# Mutations in a nanobody designed against ribosomal protein mL53

## The starting design

The starting design was a 115-residue nanobody modelled against mL53, a protein of the large mitochondrial ribosomal subunit in placental mammals. All structures and binding changes described here were computed, and none was measured experimentally.

Target: MAAALARLGLLSVKQIRVQFCPFEKHVESTRTFLQAVSSEKVRSTNLNCSVIADVRHDGSEPCVDVLFGDGHRLLMRGAHLTAQEMLSAFASHIQARSSESEDKPDAGTGTKRR

Starting nanobody: QVQLQESGGGLVQPGGSLRLSCAASGSIFGILAMGWYRQPPGKQREWVATIDSNGKIKYADSVKGRFAISRDNAKNTVYLQMNDLKPEDTAVYYCNAFLFYPNSWGQGTQVTVSS

Folding the sequences together gives this model.
């Protein structure tokens, strides 16, 4: 999954905030997500993307909060998701925002593509 | 892979000071979020202080005003300056770099404040 993120790139992503309590249960997937998006290959695709490890000690549930450049937010509650599920959802949201949006045809069906 | 090495512990009298270091080495990109934890004898490991990747610092109430965390980003090293040490500060001190999972805890560094 990290390799797939590196190929897609983080250009549409403004900030990734990863929140967890390091000694609580059910934080493995959220921390694994943080490690994947913090790799050199992934980070280097957008040096302006802020990756924040929001480490808490108050028992709050783990979550991943992604802010995209277009203002959309993706919120994933890590206690109920695997790292693979979260990385896949993140990758899908990146794909939906990449240059595909600029290929949208204007003439309903059969419009020219650009 | 990343390795963490704590150092700087020792035996000190109450009211004394120590400076702990935690060096991170290996494949590192960017600025690490790091923290200090301690395990007193017969007790669970507890949080002491954190510094996040943006430099925001938080302390446990029991050490606020006496301990100071700092970071040298060029060396990927975090420090814990411990002043006005008390017998209840006696513990093995560990650091953690929050980007790495599962946690890789080293042997830590022993701090003993004799009373």
């Amino acid at each position: 999954m990290a390799a797939a993120l590196a190929r897609l790139g983080l250009l549409s992503v403004k900030q990734i905030r990863v929140q967890f309590c390091p000694f609580e249960k059910h934080v493995e997937s959220t921390r694994t997500f943080l490690q994947a998006v913090s790799s050199e290959k992934v980070r280097s695709t957008n040096l302006n993307c802020s990756v924040i490890a929001d480490v808490r000690h108050d028992g709050s549930e783990p979550c991943v909060d992604v802010l995209f450049g277009d203002g959309h937010r993706l919120l994933m509650r890590g206690a109920h998701l695997t790292a693979q599920e979260m990385l896949s959802a993140f990758a899908s949201h990146i794909q939906a925002r990449s240059s595909e949006s600029e290929d949208k045809p204007d003439a309903g069906t059969g419009t020219k593509r650009r | 892979q990343v390795q963490l090495q704590e150092s700087g512990g020792g035996l000190v009298q109450p009211g004394g000071s120590l400076r702990l270091s935690c060096a991170a080495s290996g494949s590192i990109f960017g600025i690490l979020a790091m923290g200090w934890y301690r395990q007193p004898p017969g007790k669970q490991r507890e949080w002491v202080a954190t510094i996040d990747s943006n430099g925001k610092i938080k302390y446990a109430d029991s050490v606020k005003g006496r301990f100071a965390i700092s970071r040298d980003n060029a060396k990927n090293t975090v420090y814990l300056q411990m002043n006005d040490l008390k017998p209840e500060d006696t513990a093995v001190y560990y650091c953690n770099a929050f980007l790495f999972y599962p946690n890789s805890w080293g042997q830590g560094t022993q701090v003993t404040v004799s009373s």

Residues are numbered sequentially along each chain rather than by an antibody scheme, and mutations always refer to the binder.

The binder's CDR3 lay across the target's Phe20, Pro22 and Val55 and the helical stretch from Glu28 to Ser38. CDR1 reached the target's Glu40, Arg43 and Leu47, while CDR2 met the strand around Val51. Framework residues Tyr37, Trp47 and Trp105 covered the target's Phe23 and His57.

## Trial 1: valine in place of Phe98

Phe98, in CDR3, rested against the target's Phe20, Pro22 and Val55. Computed binding went down, and the variant had no reliable pose. Valine was probably too short to fill this hydrophobic patch.

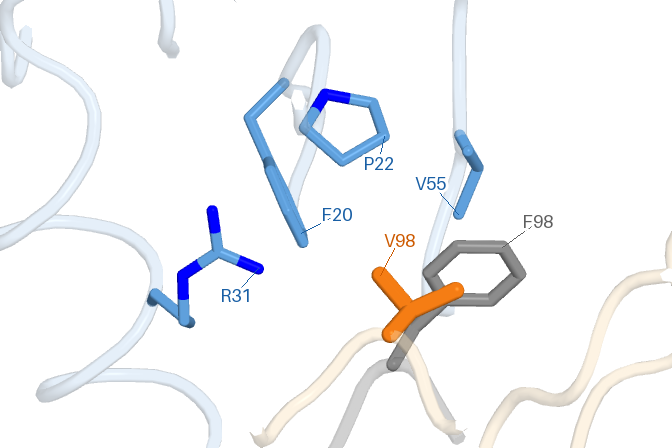
Valine in place of Phe98 near the target's Phe20, Pro22 and Val55, with the old side chain gray, the new one orange and target residues blue. In every panel, a dashed line is a polar contact in that particular model; the description keeps to bonds found in a majority of the models.

## Trial 2: aspartate in place of Phe29, glutamate in place of Asp52

Phe29 of CDR1 lay against the target's Glu40, Arg43 and Leu47, and Asp52 of CDR2 grazed its Ala53. The variant was a far poorer predicted binder and could not be placed reliably. Trading a ring for a charge near the target's Glu40 may have hurt, but the mutations were not separated.

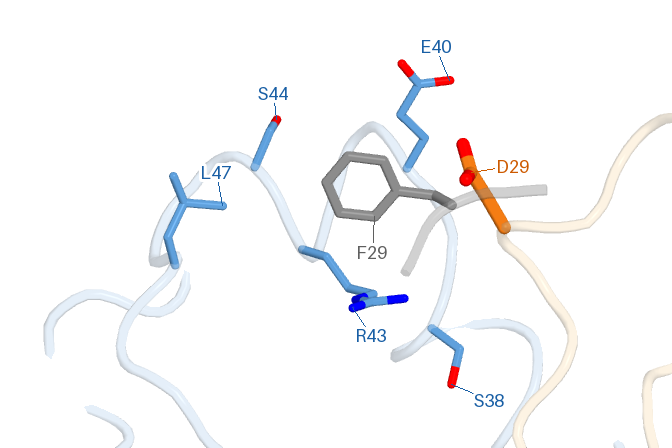
Aspartate in place of Phe29, with the target's Glu40, Arg43 and Leu47.

## Trial 3: glycine in place of Pro102

Pro102, in CDR3, had no persistent contact with the target. The modelled interface deteriorated sharply, leaving no dependable pose. Contacts did not explain this, but proline restricts the backbone and glycine frees it, so the loop may have lost its shape.

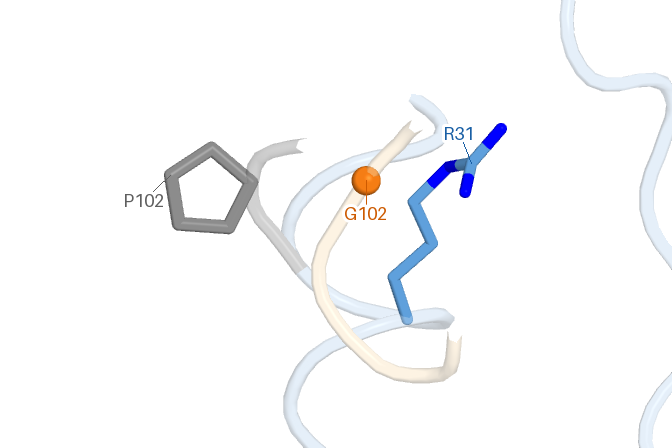
Glycine in place of Pro102, with the target's Arg31.

## Trial 4: valine in place of Phe98, histidine in place of Tyr101, tyrosine in place of Asn103

Along CDR3, Phe98 covered the hydrophobic patch, Tyr101 leaned on the target's Glu28 and Arg31, and Asn103 hydrogen-bonded to that arginine. The variant came out behind in the prediction, with its placement uncertain. Valine alone had already been unfavorable, so the other mutations could not be judged.

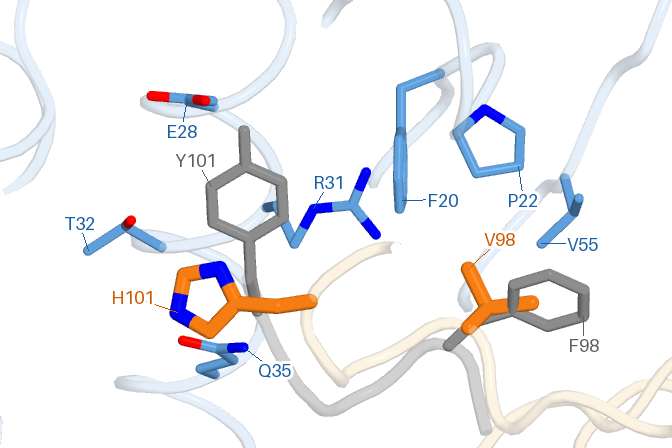
Valine in place of Phe98 and histidine in place of Tyr101, with the target's Phe20, Pro22, Glu28 and Arg31.

## Trial 5: valine in place of Phe98, asparagine in place of Tyr101

Both original residues presented rings to the target, and Tyr101 also hydrogen-bonded through its backbone to the target's Gln35. Predicted affinity was lower, and no clear pose emerged. Losing the Phe98 ring could have been enough to account for this.

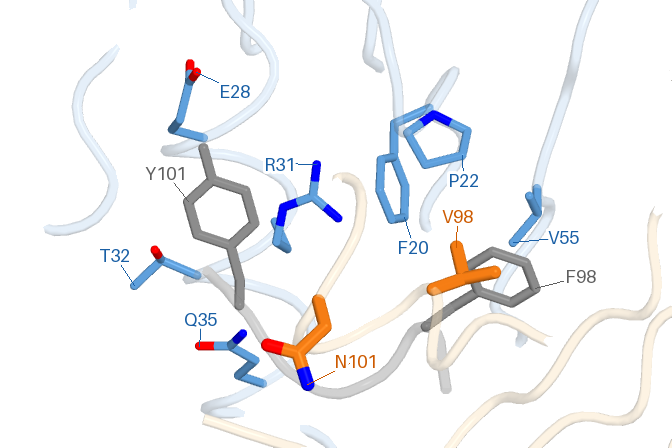
Valine in place of Phe98 and asparagine in place of Tyr101, with the target's Phe20, Pro22, Arg31 and Gln35.

## Trial 6: asparagine in place of Asp52, leucine in place of Phe98, glycine in place of Asn103

Asp52 was peripheral, whereas Phe98 sat on the hydrophobic patch and Asn103 bonded to the target's Arg31. Computed binding went down, without a trustworthy pose. Leucine lacks a flat ring and glycine has no side chain to bond with, and either loss may have mattered.

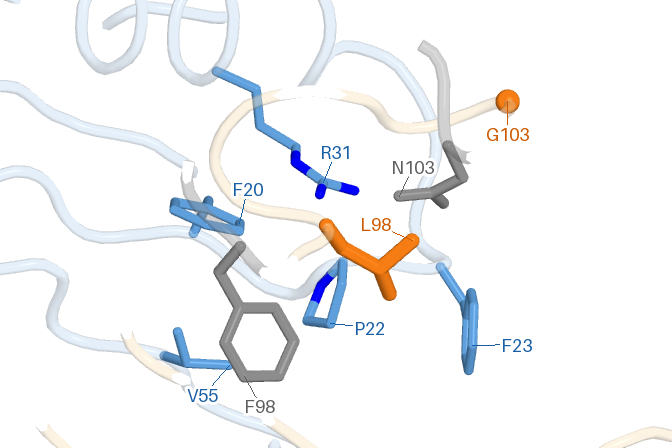
Leucine in place of Phe98 and glycine in place of Asn103, overlaid on the earlier pose with the target's Phe20, Pro22 and Arg31.

## Trial 7: tyrosine in place of Phe29, valine in place of Leu99

Phe29 contacted the target's Glu40, Arg43 and Leu47, and Leu99 of CDR3 touched its Leu34 and Ser38. This was a poorer predicted binder, with no settled pose. Whether the added hydroxyl or the shorter side chain was responsible remained unclear.

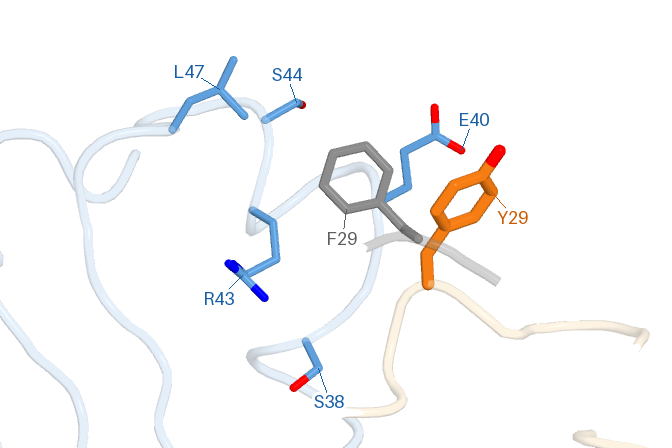
Tyrosine in place of Phe29, overlaid on the earlier pose with the target's Glu40, Arg43 and Leu47.

## Trial 8: glutamine in place of Lys58

Lys58, in CDR2, held a positive charge close to the target's Arg56. The modelled interface improved greatly, and this variant replaced the starting sequence as the working design.

Gln58 only brushed the target's Val55 and Arg56, so the gain probably came from relieving repulsion. Elsewhere, Trp47 gained a hydrogen bond to the target's His57, and Phe98 shifted from the target's Val55 toward Phe23. The binder's Lys56 now lay near the target's Arg56.

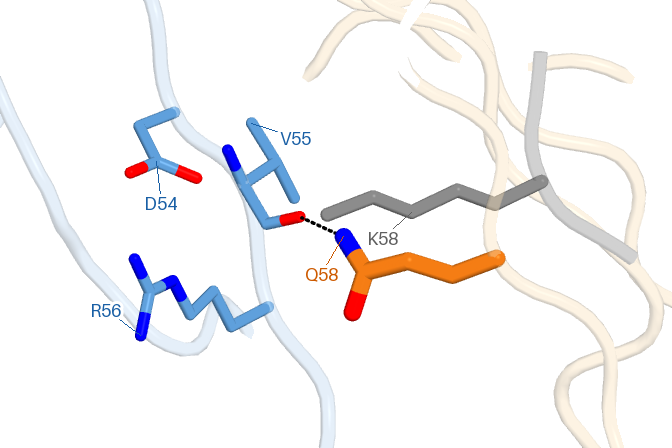
Glutamine in place of Lys58, with the target's Asp54, Val55 and Arg56.

## Trial 9: isoleucine in place of Phe100

Phe100, in CDR3, hydrogen-bonded to the target's Arg31 through its backbone. Predicted affinity was lower than for the working design. Ile100 kept that bond, so its own contacts offered no explanation. Phe98 lost contact with the target's Phe23 and Arg31 while regaining Val55, suggesting that the branched side chain repositioned the loop.

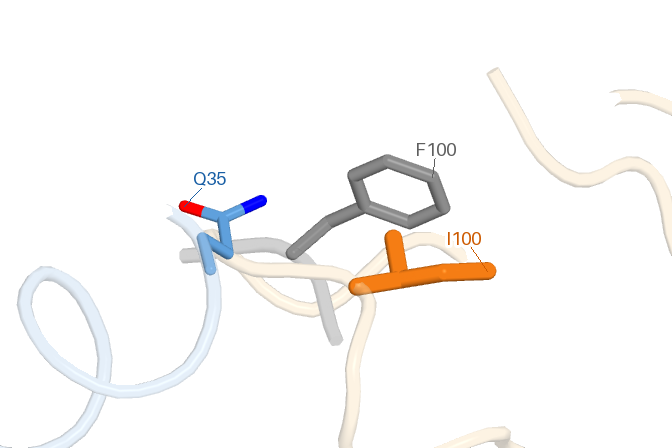
Isoleucine in place of Phe100, with the target's Gln35.

## Trial 10: tyrosine in place of Asn54

Asn54, in CDR2, made only slight contact with the target's Ile52. Computed binding was essentially unchanged, and the mutation was not kept. Tyr54 lay against the target's Ser50 and Ile52 and hydrogen-bonded to the Val51 backbone, but the added contact brought no evident benefit.

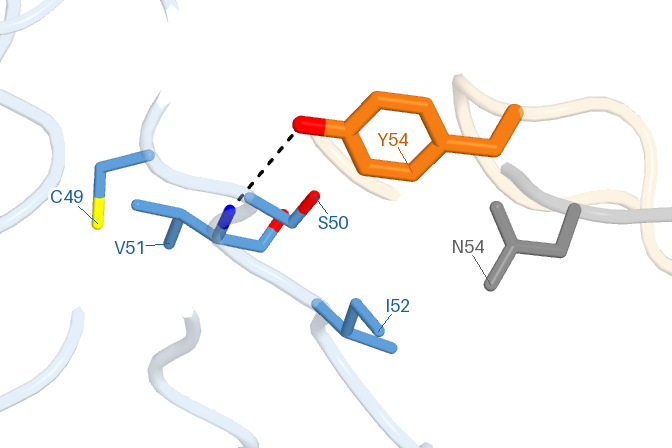
Tyrosine in place of Asn54, with the target's Ser50, Val51 and Ile52.

## Trial 11: leucine in place of Phe98, tyrosine in place of Leu99

Phe98 now touched the target's Phe20, Pro22, Phe23 and Arg31, and the Leu99 backbone bonded to its Gln35. The variant came out far behind in the prediction and lacked a reliable pose. Removing one ring while adding another beside the target helix may have spoiled the fit of CDR3.

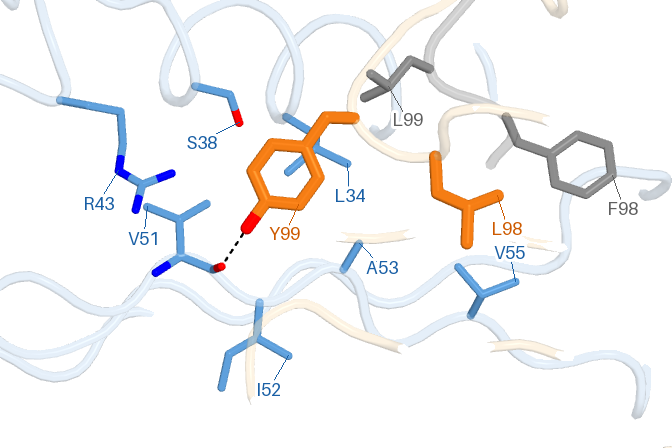
Leucine in place of Phe98 and tyrosine in place of Leu99, with the target's Leu34, Ser38 and Val55.

## Trial 12: tryptophan in place of Ser53, arginine in place of Lys56, aspartate in place of Asn103

In CDR2, Ser53 skimmed the target's Val51 and Ile52, and Lys56 sat near its Arg56. Asn103 hydrogen-bonded to the target's Arg31 and Pro22 backbone. The variant was a better predicted binder and became the working design.

Asp103 formed a salt bridge with the target's Arg31. The binder's Arg56 formed another with the target's Asp54, though it remained near the target's Arg56. Trp53 found no lasting contact, and Phe98 moved back from the target's Phe23 to Val55. The charge pairs were the likeliest source of the gain, but neither was tested alone.

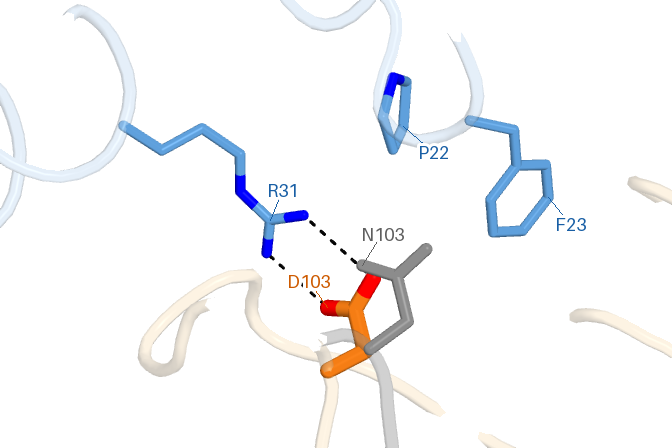
Aspartate in place of Asn103, with the target's Pro22, Phe23 and Arg31.

## Trial 13: tyrosine in place of Asn54, aspartate in place of Leu99

Asn54 still grazed the target's Ile52, and Leu99 bonded to its Gln35 through the backbone. Computed binding went up, and both mutations entered the working design.

Tyr54 lay along the target's Ser50, Val51 and Ile52, hydrogen-bonding to the Val51 backbone, while Asp99 lightly touched its Leu34, Gln35 and Ser38. The backbones of Gly30 and Tyr101 gained bonds to the target's Arg43 and Gln35, respectively, and Phe98 lost contact with its Phe20. Tyr54 alone had been neutral in trial 10, so the gain may have depended on Asp99 or on the mutations from trial 12.

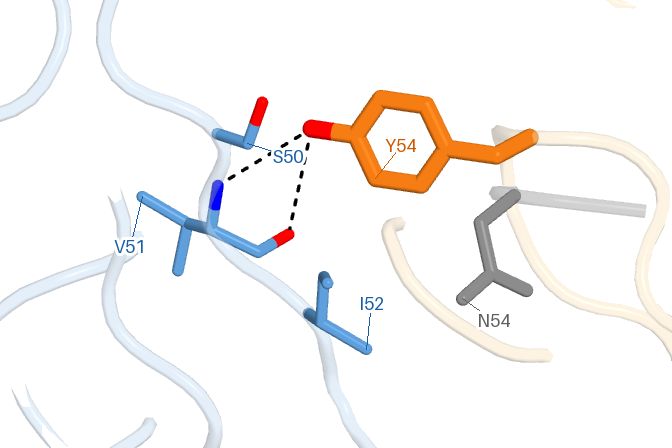
Tyrosine in place of Asn54, with the target's Ser50, Val51 and Ile52.

## Trial 14: valine in place of Phe98, isoleucine in place of Phe100

Phe98 rested on the target's Pro22 and Val55, and the Phe100 backbone bonded to its Arg31. Predicted affinity was much lower. Val98 reached the target's Phe20 and Val55, and both new residues made backbone bonds to its Arg31, but Tyr37 lost its hold on the target's His57. Each mutation had been unfavorable alone, and together they may have unseated the framework.

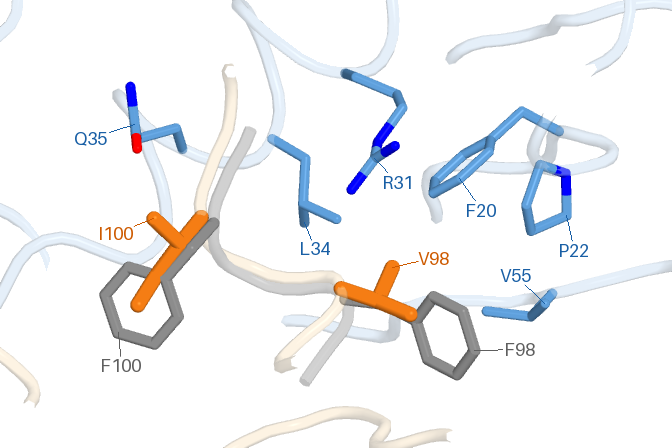
Valine in place of Phe98 and isoleucine in place of Phe100, with the target's Phe20, Pro22, Arg31 and Val55.

## Trial 15: phenylalanine in place of Leu32, leucine in place of Asp52, tyrosine in place of Phe98

Leu32 of CDR1 nestled against the target's Ser38, Arg43 and Val51. Asp52 brushed the target's Ile52 and Ala53, and Phe98 covered its Pro22 and Val55. The modelled interface deteriorated severely, and no credible pose remained. Crowding by the larger side chains was plausible but could not be traced to one mutation.

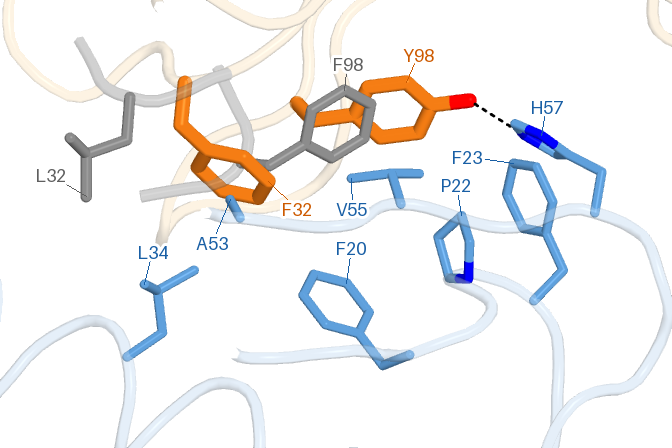
Tyrosine in place of Phe98 and phenylalanine in place of Leu32, with the target's Phe20, Pro22, Leu34 and Val55.

## Trial 16: glutamine in place of Tyr101

Tyr101 lay on the target's Glu28 and Arg31, with a backbone bond to its Gln35. The variant was a much poorer predicted binder. Gln101 still touched the target's Arg31 and hydrogen-bonded to its Thr32 and Glu28 backbone, but the Gln35 bond was gone. These polar contacts apparently could not replace a broad ring against the helix.

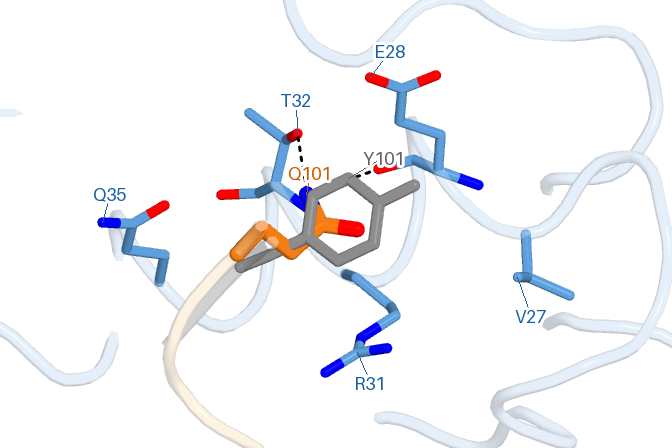
Glutamine in place of Tyr101, with the target's Glu28, Arg31, Thr32 and Gln35.

## Trial 17: methionine in place of Ile28, threonine in place of Asp52, leucine in place of Phe98

Ile28 of CDR1 had no stable target contact, Asp52 was marginal, and Phe98 sat on the target's Pro22 and Val55. Computed binding went down steeply. The nanobody adopted another pose, with Leu98 at the target's Arg77, His80 and Leu81, Thr52 near its Glu85, and Met28 near its His93. Losing the Phe98 ring may have helped release the original site.

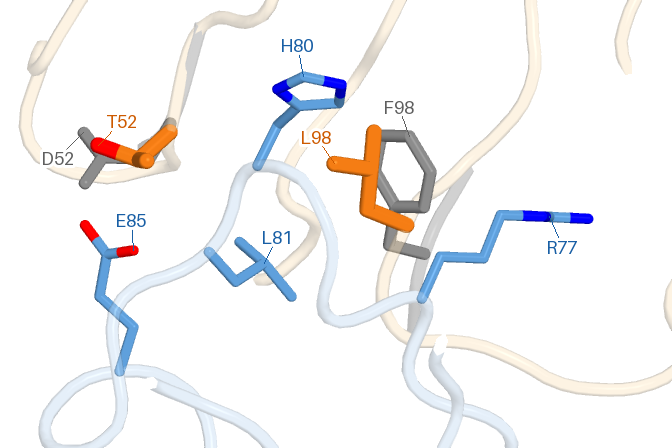
Leucine in place of Phe98 and threonine in place of Asp52, with the old binder overlaid on the new pose near the target's Arg77, His80, Leu81 and Glu85.

## Trial 18: lysine in place of Phe29, lysine in place of Asn96, tyrosine in place of Asp99

Phe29 lay against the target's Glu40, Arg43 and Leu47. In CDR3, Asn96 grazed the target's Arg31, and Asp99 its Leu34, Gln35 and Ser38. The variant came out far behind in the prediction, with no dependable pose. Both lysines replaced residues near target arginines, so repulsion may have compounded the loss of the Phe29 ring.

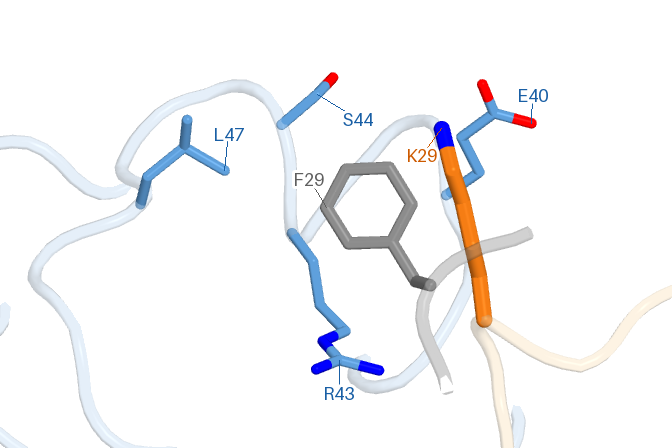
Lysine in place of Phe29, overlaid on the earlier pose with the target's Glu40, Arg43 and Leu47.

## The final design

The best design came from trial 13 and differed from the start by Trp53, Tyr54, Arg56, Gln58, Asp99 and Asp103. Its predicted affinity was far higher, and its interface was modelled with confidence.

Final nanobody: QVQLQESGGGLVQPGGSLRLSCAASGSIFGILAMGWYRQPPGKQREWVATIDWYGRIQYADSVKGRFAISRDNAKNTVYLQMNDLKPEDTAVYYCNAFDFYPDSWGQGTQVTVSS

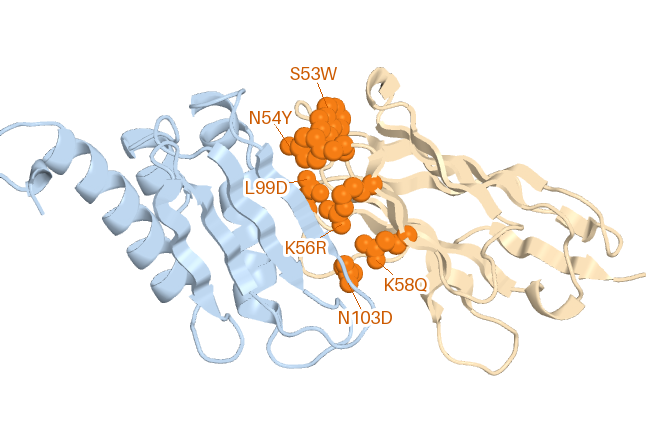
The final complex, with the target pale blue, the binder pale orange and the side chains that differ from the start as orange spheres.

## What the target wants from a binder

The predictions favored a rigid, aromatic CDR3: Phe98 on the target's Pro22 and Val55, Tyr101 on its Glu28 and Arg31, and Phe100 and Pro102 probably supporting the loop. A single mutation at each of these positions lowered computed binding. Phe29 and Leu32 supplied hydrophobic contact around the target's Arg43, though they were changed only in combinations. The framework aromatics on the target's Phe23 and His57 were never varied.

Charge matching was also favored, most clearly neutral glutamine at position 58 beside the target's Arg56. Aspartate at 103 facing the target's Arg31, arginine at 56 facing its Asp54, and Tyr54 with Asp99 were supported only as parts of groups. The predictions argued against lysine near the target's arginines, smaller replacements for the CDR3 rings and a looser loop, and they did not reward extra contacts in themselves.